Side-chain substitutions in a minibinder against ribosomal protein eL22

The starting design is a helical minibinder of 92 residues that rests its first and fourth helices against the target, large ribosomal subunit protein eL22. All structures and binding outcomes here are computed predictions, not measurements.

Target sequence: MAPVKKLVAKGGKKKKQVLKFTLDCTHPVEDRIMDEANSEQFLQERIKVNGKARNLGGGAVTIERSKSKITVTSEVPFSKRYLKYLTKKYLKKNNLHDWLRVVANSKESYELRYFQINQDEEEEEDED

Starting design: SEREERQLFLLVKGAAVARRNLIEYGGISPETADRYMQKAYEVANDPEKYAEALLEVLEAVKNDPSLPGVDKKLMQKLIKEFRRRLKKILAQ

Computed backbone of the complex, before any changes:
Amino acid sequence: MAPVKKLVAKGGKKKKQVLKFTLDCTHPVEDRIMDEANSEQFLQERIKVNGKARNLGGGAVTIERSKSKITVTSEVPFSKRYLKYLTKKYLKKNNLHDWLRVVANSKESYELRYFQINQDEEEEEDED
Amino acid sequence: SEREERQLFLLVKGAAVARRNLIEYGGISPETADRYMQKAYEVANDPEKYAEALLEVLEAVKNDPSLPGVDKKLMQKLIKEFRRRLKKILAQ
């Protein structure tokens, strides 16, 4: 279920690896069908660190918004796929899953994309 | 009904998608797109009528001879995909 997490997260001390993943929400935010702040709040409430949600590991995980992008920075184990999982949950809760897909656009980022009529071929039904 | 209310809520999102596609692929102004979209909004209390009206708006823009920037092949592909997704919503 959860990605691996088992490095320590107690001190909040910036010790070693810092993982950073980005979710690009430009189009749905511009079209006003998605609220970026609402998405950030959902992530703050749902990200679990050591089995506990809502506290972001006492600061071990931070979430930032800039220009319709949401960036998650983590000092504890946090996978890109976990971000995708949570993003899919957000889309389903907000009734956006029929119109938006979570698409990887780099090794460390996702983008929310509408279907594209000229790009059917890259469709990889990895939905849950 | 709850089912119809859910369908209508999803169709509101679909209408926003349709409007963006009219502007970007239909090559029309936001004002013209909104004028076409008004016909669909008039029936946005019935899921099946709303979905059909959204398709009719896309067809109307595709077939409007006064809109010379419209790429008819692109619009036809858009209509085909939109119909598929609308059928999925209505089957829920």
């Amino acid at each position: 279920m959860a990605p691996v997490k088992k490095l320590v997260a107690k001190g909040g001390k910036k010790k070693k690896q810092v993982l950073k993943f980005t979710l690009d929400c430009t189009h749905p935010v511009e079209d006003r069908i998605m609220d970026e702040a609402n998405s950030e709040q959902f992530l703050q409430e749902r990200i679990k660190v050591n089995g506990k949600a809502r506290n972001l590991g006492g600061g071990a995980v931070t979430i930032e918004r800039s220009k319709s992008k949401i960036t998650v920075t983590s000092e504890v184990p946090f996978s890109k796929r976990y971000l995708k999982y949570l993003t899919k949950k957000y889309l389903k809760k907000n009734n956006l899953h029929d119109w938006l897909r979570v698409v990887a656009n780099s090794k460390e980022s996702y983008e929310l994309r509408y279907f594209q009529i000229n790009q059917d071929e890259e469709e990889e039904e990895d939905e849950d | 009904s709850e089912r119809e209310e859910r369908q209508l809520f999803l169709l509101v999102k679909g209408a926003a998608v349709a409007r963006r596609n009219l502007i970007e692929y239909g090559g029309i102004s936001p004002e013209t797109a909104d004028r076409y979209m008004q016909k669909a909004y008039e029936v946005a209390n019935d899921p099946e009528k709303y979905a059909e009206a959204l398709l009719e708006v896309l067809e109307a823009v595709k077939n409007d001879p006064s809109l010379p920037g419209v790429d008819k092949k692109l619009m036809q592909k858009l209509i085909k995909e939109f119909r598929r997704r609308l059928k999925k919503i209505l089957a829920q």

On binder helix 1, Leu10 and Lys13 lie against target loop residues Asn95 and Leu96, respectively, and Val17 meets the target's aromatic cluster of Trp99, Tyr114 and Phe115. Binder Arg20 forms salt bridges with target Glu30 and Asp31, while binder Tyr25 reaches target Ile117. On binder helix 4, Leu74 and Leu78 also meet target Ile117, and the binder's Glu81, Phe82, Arg85 and Ile89 together cover target Trp99 and Phe115. Binder Arg84 and Arg85 sit near the like charge of target Arg101.

Each variant carries substitutions in the binder and is compared with its parent, the best design up to that point. The parent changes only when a variant improves on it.

Variant 1. Consider p.Tyr25Ala: relative to the parent, predicted affinity is lowered. The tyrosine on helix 1 rests against target Ile117, and with alanine the complex cannot be modeled with confidence. A methyl group is probably too small to replace the ring's packing surface.

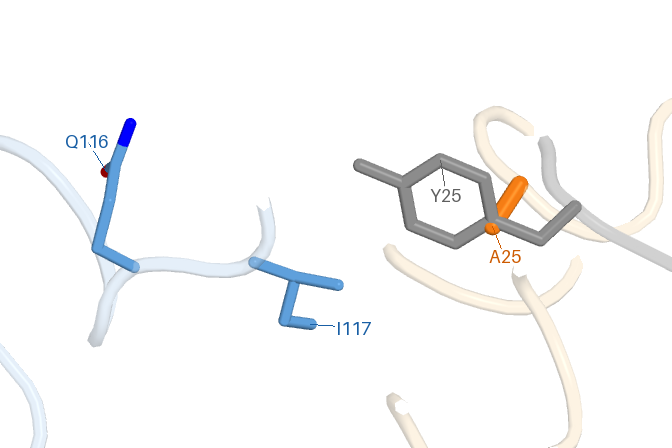
The p.Tyr25Ala site, with the old side chain in gray, the new one in orange, and target Gln116 and Ile117 in blue. Throughout, dashed lines are the polar contacts of just the one model drawn; the description keeps to bonds found in a majority of the models.

Variant 2. The predicted effect of p.Lys13Asp on binding is neutral. Lysine lies against target Leu96, whereas aspartate contacts target Ile33. Since reversing the charge is tolerated, this helix 1 position does not appear to depend on a positive side chain.

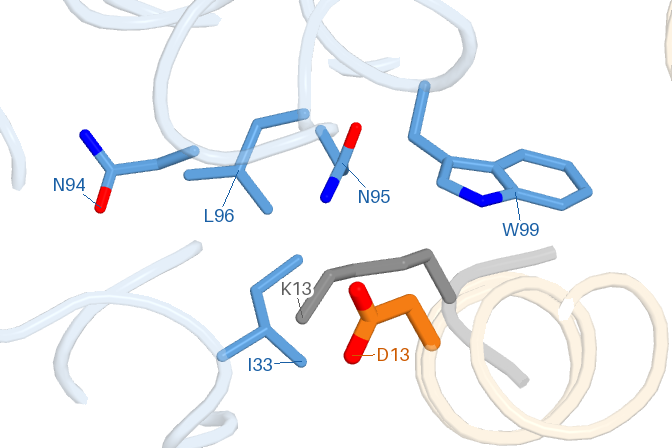
The p.Lys13Asp site with target Ile33, Asn94, Asn95, Leu96 and Trp99.

Variant 3. With p.Phe9His + p.Gly14Ile, modeled binding is probably indistinguishable from the parent's. On helix 1, Phe9 only grazes target Asn95, and histidine finds no lasting partner. Ile14 packs against target Trp99, which glycine hardly reaches. However, binder Leu74 loses target Ile117 and binder Phe82 loses target Trp99, so gains and losses may cancel.

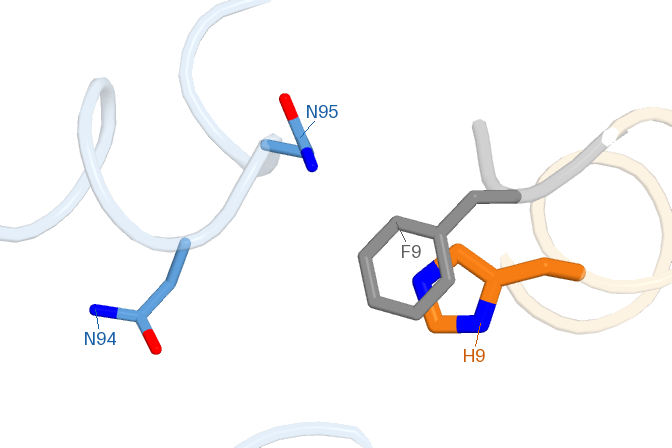
The p.Phe9His site with target Asn94 and Asn95.

Variant 4. For p.Arg20Tyr, predicted affinity is diminished versus the parent. This helix 1 arginine pairs with target Glu30 and Asp31 and leans on target Tyr114; the tyrosine variant has no reliable placement. A rigid, neutral ring seems a poor replacement for a flexible cation beside an acidic patch.

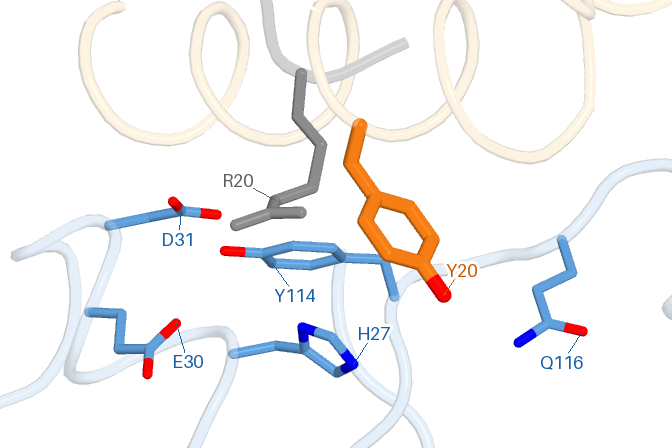
The p.Arg20Tyr site with target His27, Glu30, Asp31, Tyr114 and Gln116.

Variant 5. The modeled complex suggests that p.Phe9Leu + p.Phe82Tyr does not change binding versus the parent. Leu9 gives up a marginal contact with target Asn95. On helix 4, Tyr82 keeps target Trp99 but loses target Phe115, which binder Leu78 now touches. The aromatic cluster stays covered, which may explain the tolerance.

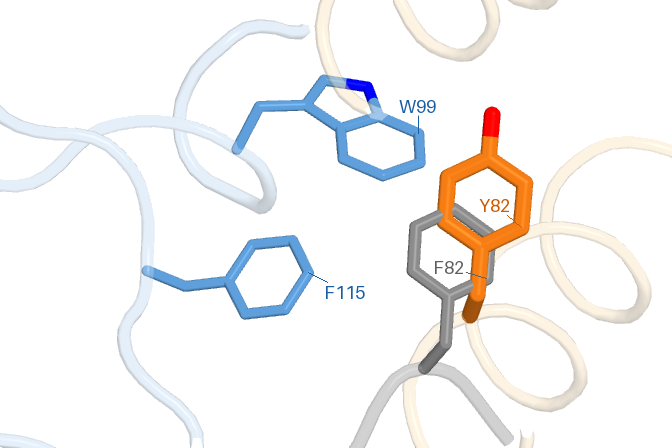
The p.Phe82Tyr site with target Trp99 and Phe115.

Variant 6. The substitution p.Leu74Phe is predicted to be neutral for binding, relative to the parent. The leucine on helix 4 touches target Ile117, while phenylalanine makes no persistent contact. That particular leucine contact therefore seems to contribute little.

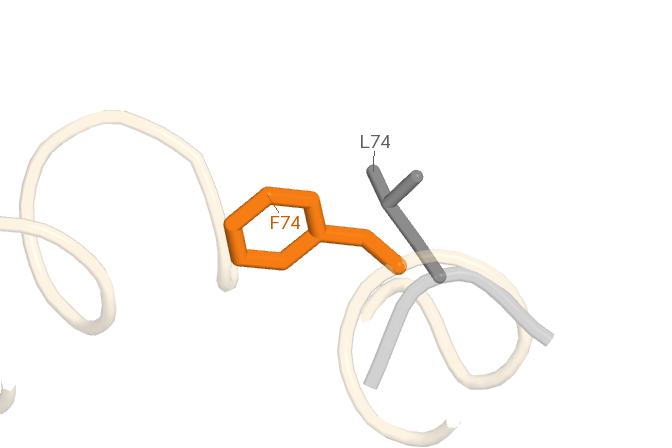
The p.Leu74Phe site, with the old binder laid onto the new pose and no target residue near enough to draw.

Variant 7. Consider p.Phe82Lys: computed affinity falls below the parent's. Phenylalanine sits against target Trp99 and Phe115, and with lysine the binder's position becomes uncertain. Given that tyrosine is tolerated here, the likely cost is trading an aromatic ring for a charge against a nonpolar surface.

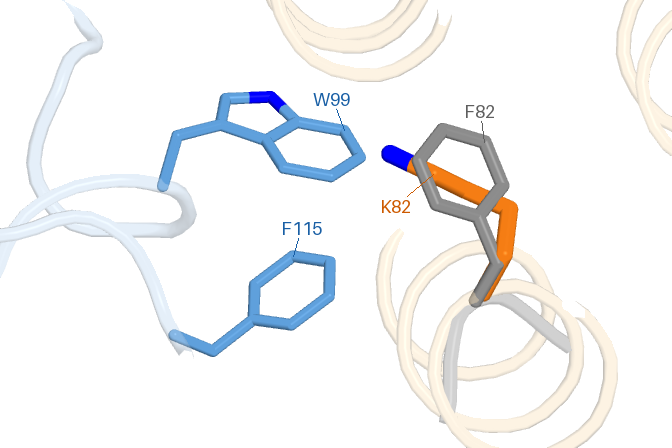
The p.Phe82Lys variant laid onto the earlier design's pose, with target Trp99 and Phe115.

Variant 8. The predicted effect of p.Val12Tyr + p.Gly14Ala on binding is positive. On helix 1, Val12 has no regular partner, but tyrosine reaches target loop residues Arg32 and Ile33. Ala14 places a methyl group against target Trp99, and alanine generally favors a helix more than glycine does. Either substitution, or both, could supply the gain. Both are carried forward in the new parent.

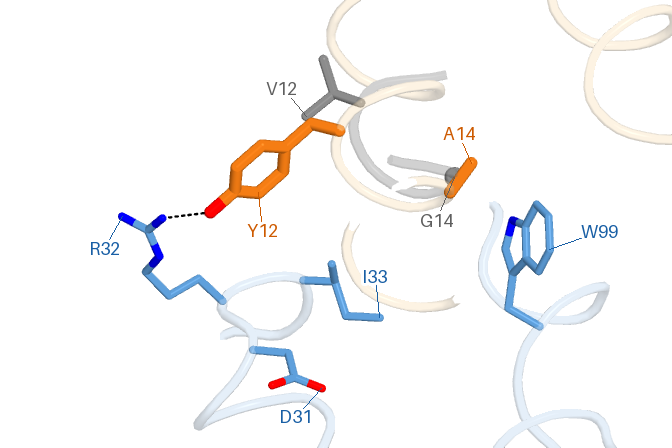
The p.Val12Tyr + p.Gly14Ala sites with target Asp31, Arg32, Ile33 and Trp99.

Variant 9. With p.Tyr25Trp, computed binding is probably no different from the parent's. In this parent, Tyr25 lies against target Gln116; tryptophan spans target Gln116 and Ile117. Elsewhere, binder Leu78 gains target Phe115, while binder Lys88 loses its salt bridge to target Asp98. The larger ring appears to fit without a net benefit, and tyrosine stays.

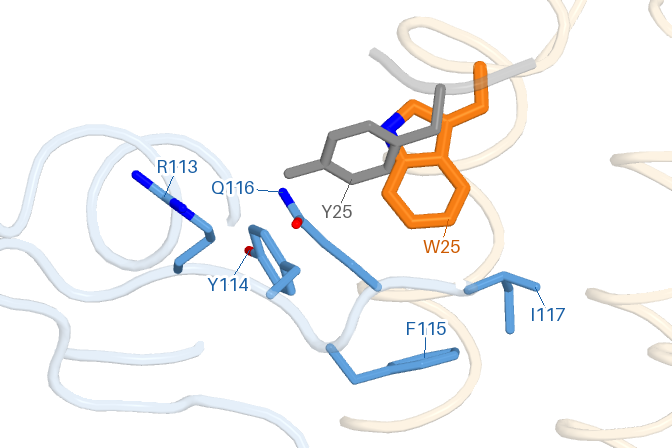
The p.Tyr25Trp site with target residues Arg113 through Ile117.

Variant 10. For p.Leu78Met + p.Arg85Tyr, expected affinity is diminished versus the parent. On helix 4, Met78 keeps leucine's contact with target Ile117. Binder Arg85 hydrogen-bonds to the backbone of target Asp98 and lies across target Trp99 and Phe115. Tyrosine packs against target Asp98 and Trp99 and hydrogen-bonds to the latter, but gives up the Asp98 backbone bond and target Phe115. Binder Tyr12 and Lys13 also lose target Arg32 and Ile33, respectively. The contacts point toward position 85, although the pairing leaves that unproven.

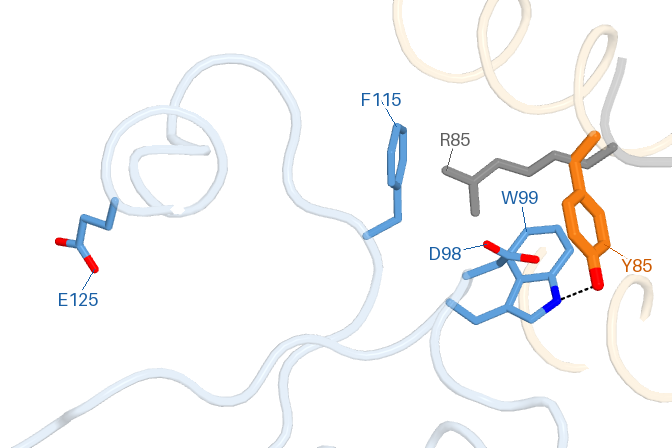
The p.Arg85Tyr site with target Asp98, Trp99, Phe115 and Glu125.

Variant 11. The substitution p.Arg19Trp is predicted to be detrimental to binding, relative to the parent. At this helix 1 position, both side chains merely brush target Asp31, so the contacts do not explain the result. Losing a positive charge near an acidic residue is one possibility.

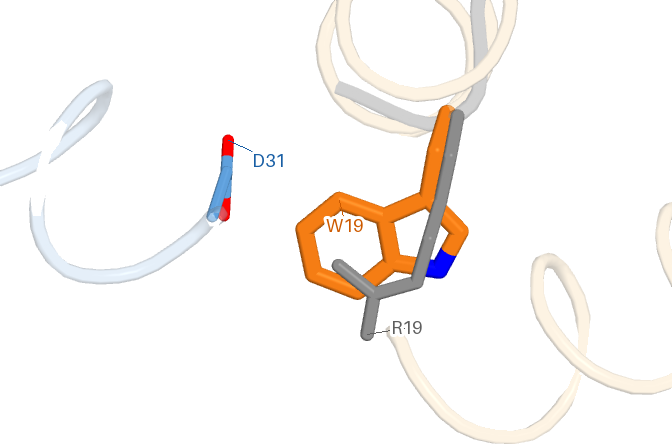
The p.Arg19Trp site with target Asp31.

Variant 12. The modeled complex suggests that p.Tyr25His + p.Arg85Leu loosens binding versus the parent. No dependable pose emerges, so we can reason only from the old contacts. Histidine offers target Gln116 a smaller ring, and leucine cannot reproduce arginine's hydrogen bond to the backbone of target Asp98. Their separate costs are unknown.

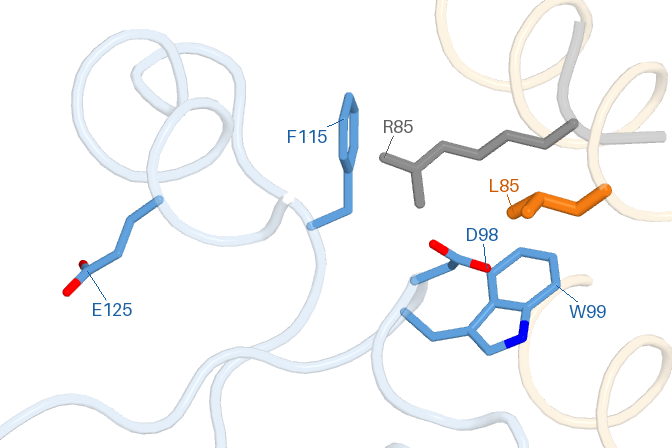
The p.Arg85Leu site with target Asp98, Trp99, Phe115 and Glu125.

Variant 13. Consider p.Arg20Glu + p.Glu81Asp: predicted affinity is greatly lowered relative to the parent, and the arrangement of the complex is unresolved. In the parent, Arg20 touches target His27 and Tyr114 and forms salt bridges with target Glu30 and Asp31, which would probably repel glutamate. On helix 4, aspartate may be too short to keep Glu81's contacts with target Phe115 and Ile117. Both substitutions could contribute.

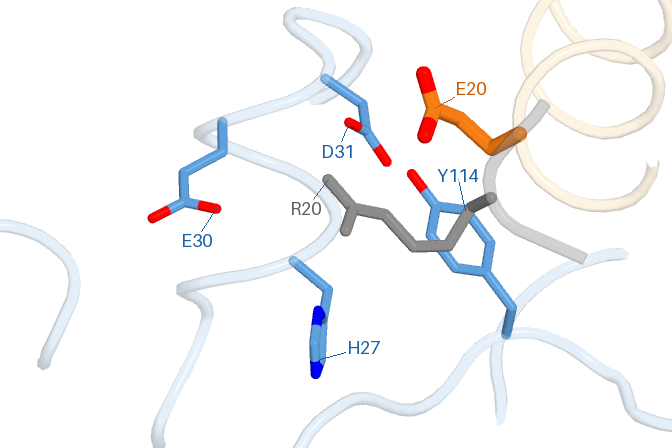
The p.Arg20Glu site with target His27, Glu30, Asp31 and Tyr114.

Variant 14. The computed effect of p.Lys13Val on binding is positive. Lysine here touches target Ile33 and Leu96 and hydrogen-bonds to the backbone of target Asn94. Valine forgoes that bond, keeps the packing and adds target Trp99. A compact hydrophobic side chain apparently suits this nonpolar site better than either lysine or aspartate. This variant becomes the parent.

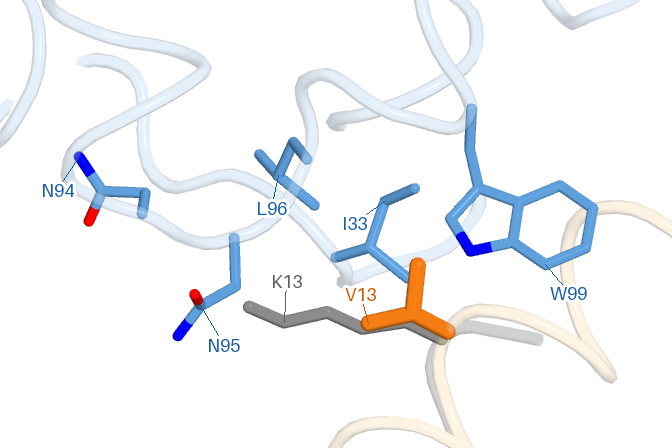
The p.Lys13Val site with target Ile33, Asn94, Asn95, Leu96 and Trp99.

Variant 15. With p.Glu52Asp + p.Arg85Lys, modeled binding is probably looser than the parent's. Position 52, on binder helix 3, has no sustained target contact before or after. Lys85 preserves arginine's contacts with target Asp98, Trp99 and Phe115, although binder Tyr25 loses a hydrogen bond to target Gln116. Contacts at the substituted sites do not account for the decline.

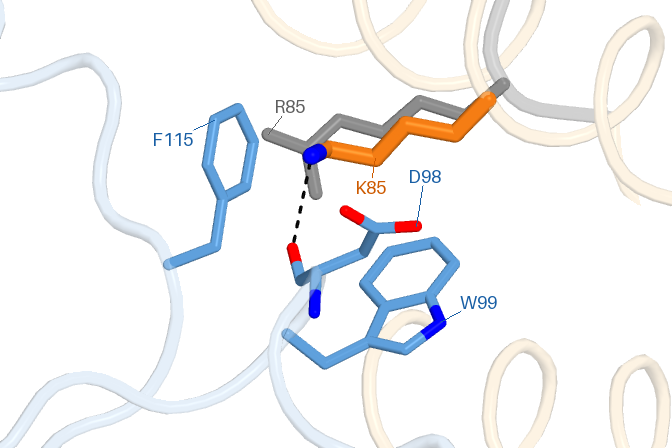
The p.Arg85Lys site with target Asp98, Trp99 and Phe115.

Variant 16. For p.Ala14Arg, predicted affinity is sharply diminished versus the parent. Alanine sits directly against target Trp99, and the arginine variant cannot be placed reliably. Isoleucine is tolerated here in variant 3, so arginine's charge and length are a likelier cause than bulk alone.

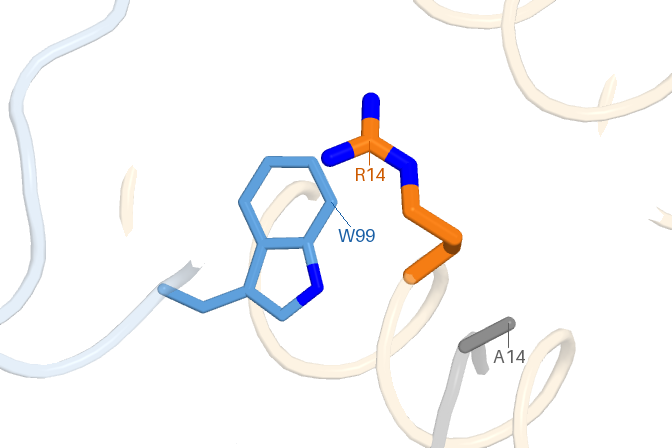
The p.Ala14Arg site with target Trp99.

Variant 17. The modeled complex suggests that p.Val13Met + p.Arg85Lys greatly loosens binding versus the parent. Met13 keeps target Leu96 and gains target Asn95, but loses valine's contacts with target Ile33 and Trp99. Lys85 holds on to target Asp98 and Trp99, yet both it and binder Glu81 lose target Phe115. The hydrogen bond from binder Tyr25 to target Gln116 also disappears. Variant 15 shares the lysine and suffers less, which hints that methionine adds a cost of its own.

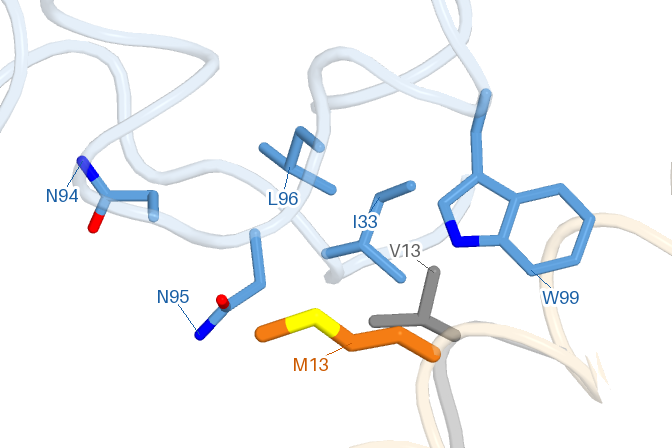
The p.Val13Met site with target Ile33, Asn94, Asn95, Leu96 and Trp99.

Variant 18. The substitution p.Ala16Val is predicted to be strongly beneficial for binding, relative to the parent. This helix 1 alanine scarcely reaches target Asp31 and Ile33, whereas valine packs against both and against target Tyr114. Binder Phe9 gains target Ile33, binder Val17 gains target Phe115, and binder Tyr12 shifts its hydrogen bond from the backbone of target Arg32 to that of Asp31. Salt bridges from binder Arg19 to target Asp31 and from binder Arg20 to target Glu30 are lost. Filling a small gap apparently outweighs those losses, and valine is carried forward.

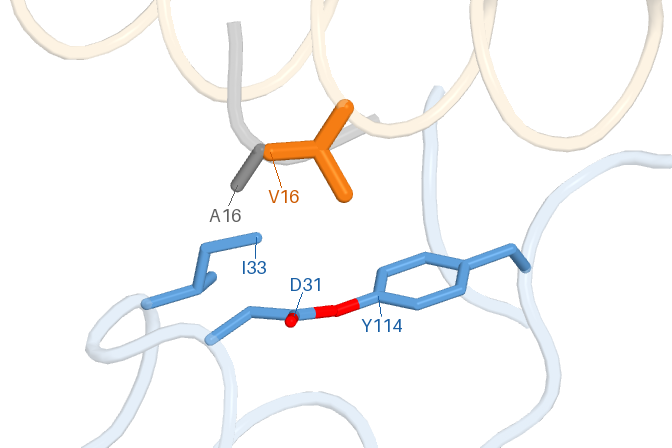
The p.Ala16Val site with target Asp31, Ile33 and Tyr114.

The best design overall is variant 18, which carries p.Val12Tyr + p.Lys13Val + p.Gly14Ala + p.Ala16Val. Its interface is modeled with confidence, and its predicted binding is far better than that of the starting design.

Final design: SEREERQLFLLYVAAVVARRNLIEYGGISPETADRYMQKAYEVANDPEKYAEALLEVLEAVKNDPSLPGVDKKLMQKLIKEFRRRLKKILAQ

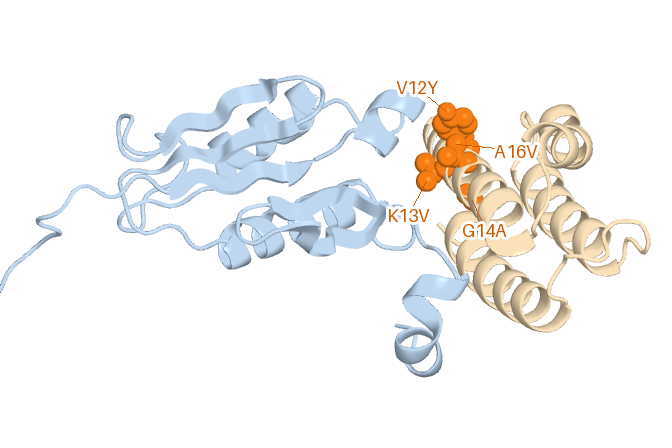
The whole final complex, with the target in pale blue, the binder in pale orange and the side chains that differ from the start as orange spheres.

Against this target, the predictions favor close nonpolar packing over its Ile33, Leu96, Trp99, Tyr114 and Phe115. On binder helix 1, that means compact side chains: valine at 13 and 16, each supported by a single substitution, alongside the unchanged Val17. Binder Tyr12 and Ala14 are favored as a pair. Near the target's acidic Glu30 and Asp31, arginine at binder positions 19 and 20 outperforms the replacements tried, even though the final model lacks their salt bridges. Binder position 25 favors a large aromatic ring beside target Gln116 and Ile117.

On binder helix 4, the predictions favor an aromatic residue at 82 and arginine at 85, which combines a bond to the target's Asp98 backbone with packing over its Trp99 and Phe115. The case for that arginine rests on paired substitutions only. In the binder, the predictions argue against lysine at 82, arginine at 14, alanine at 25 and tryptophan at 19, against tyrosine and probably glutamate at 20, and more tentatively against methionine at 13.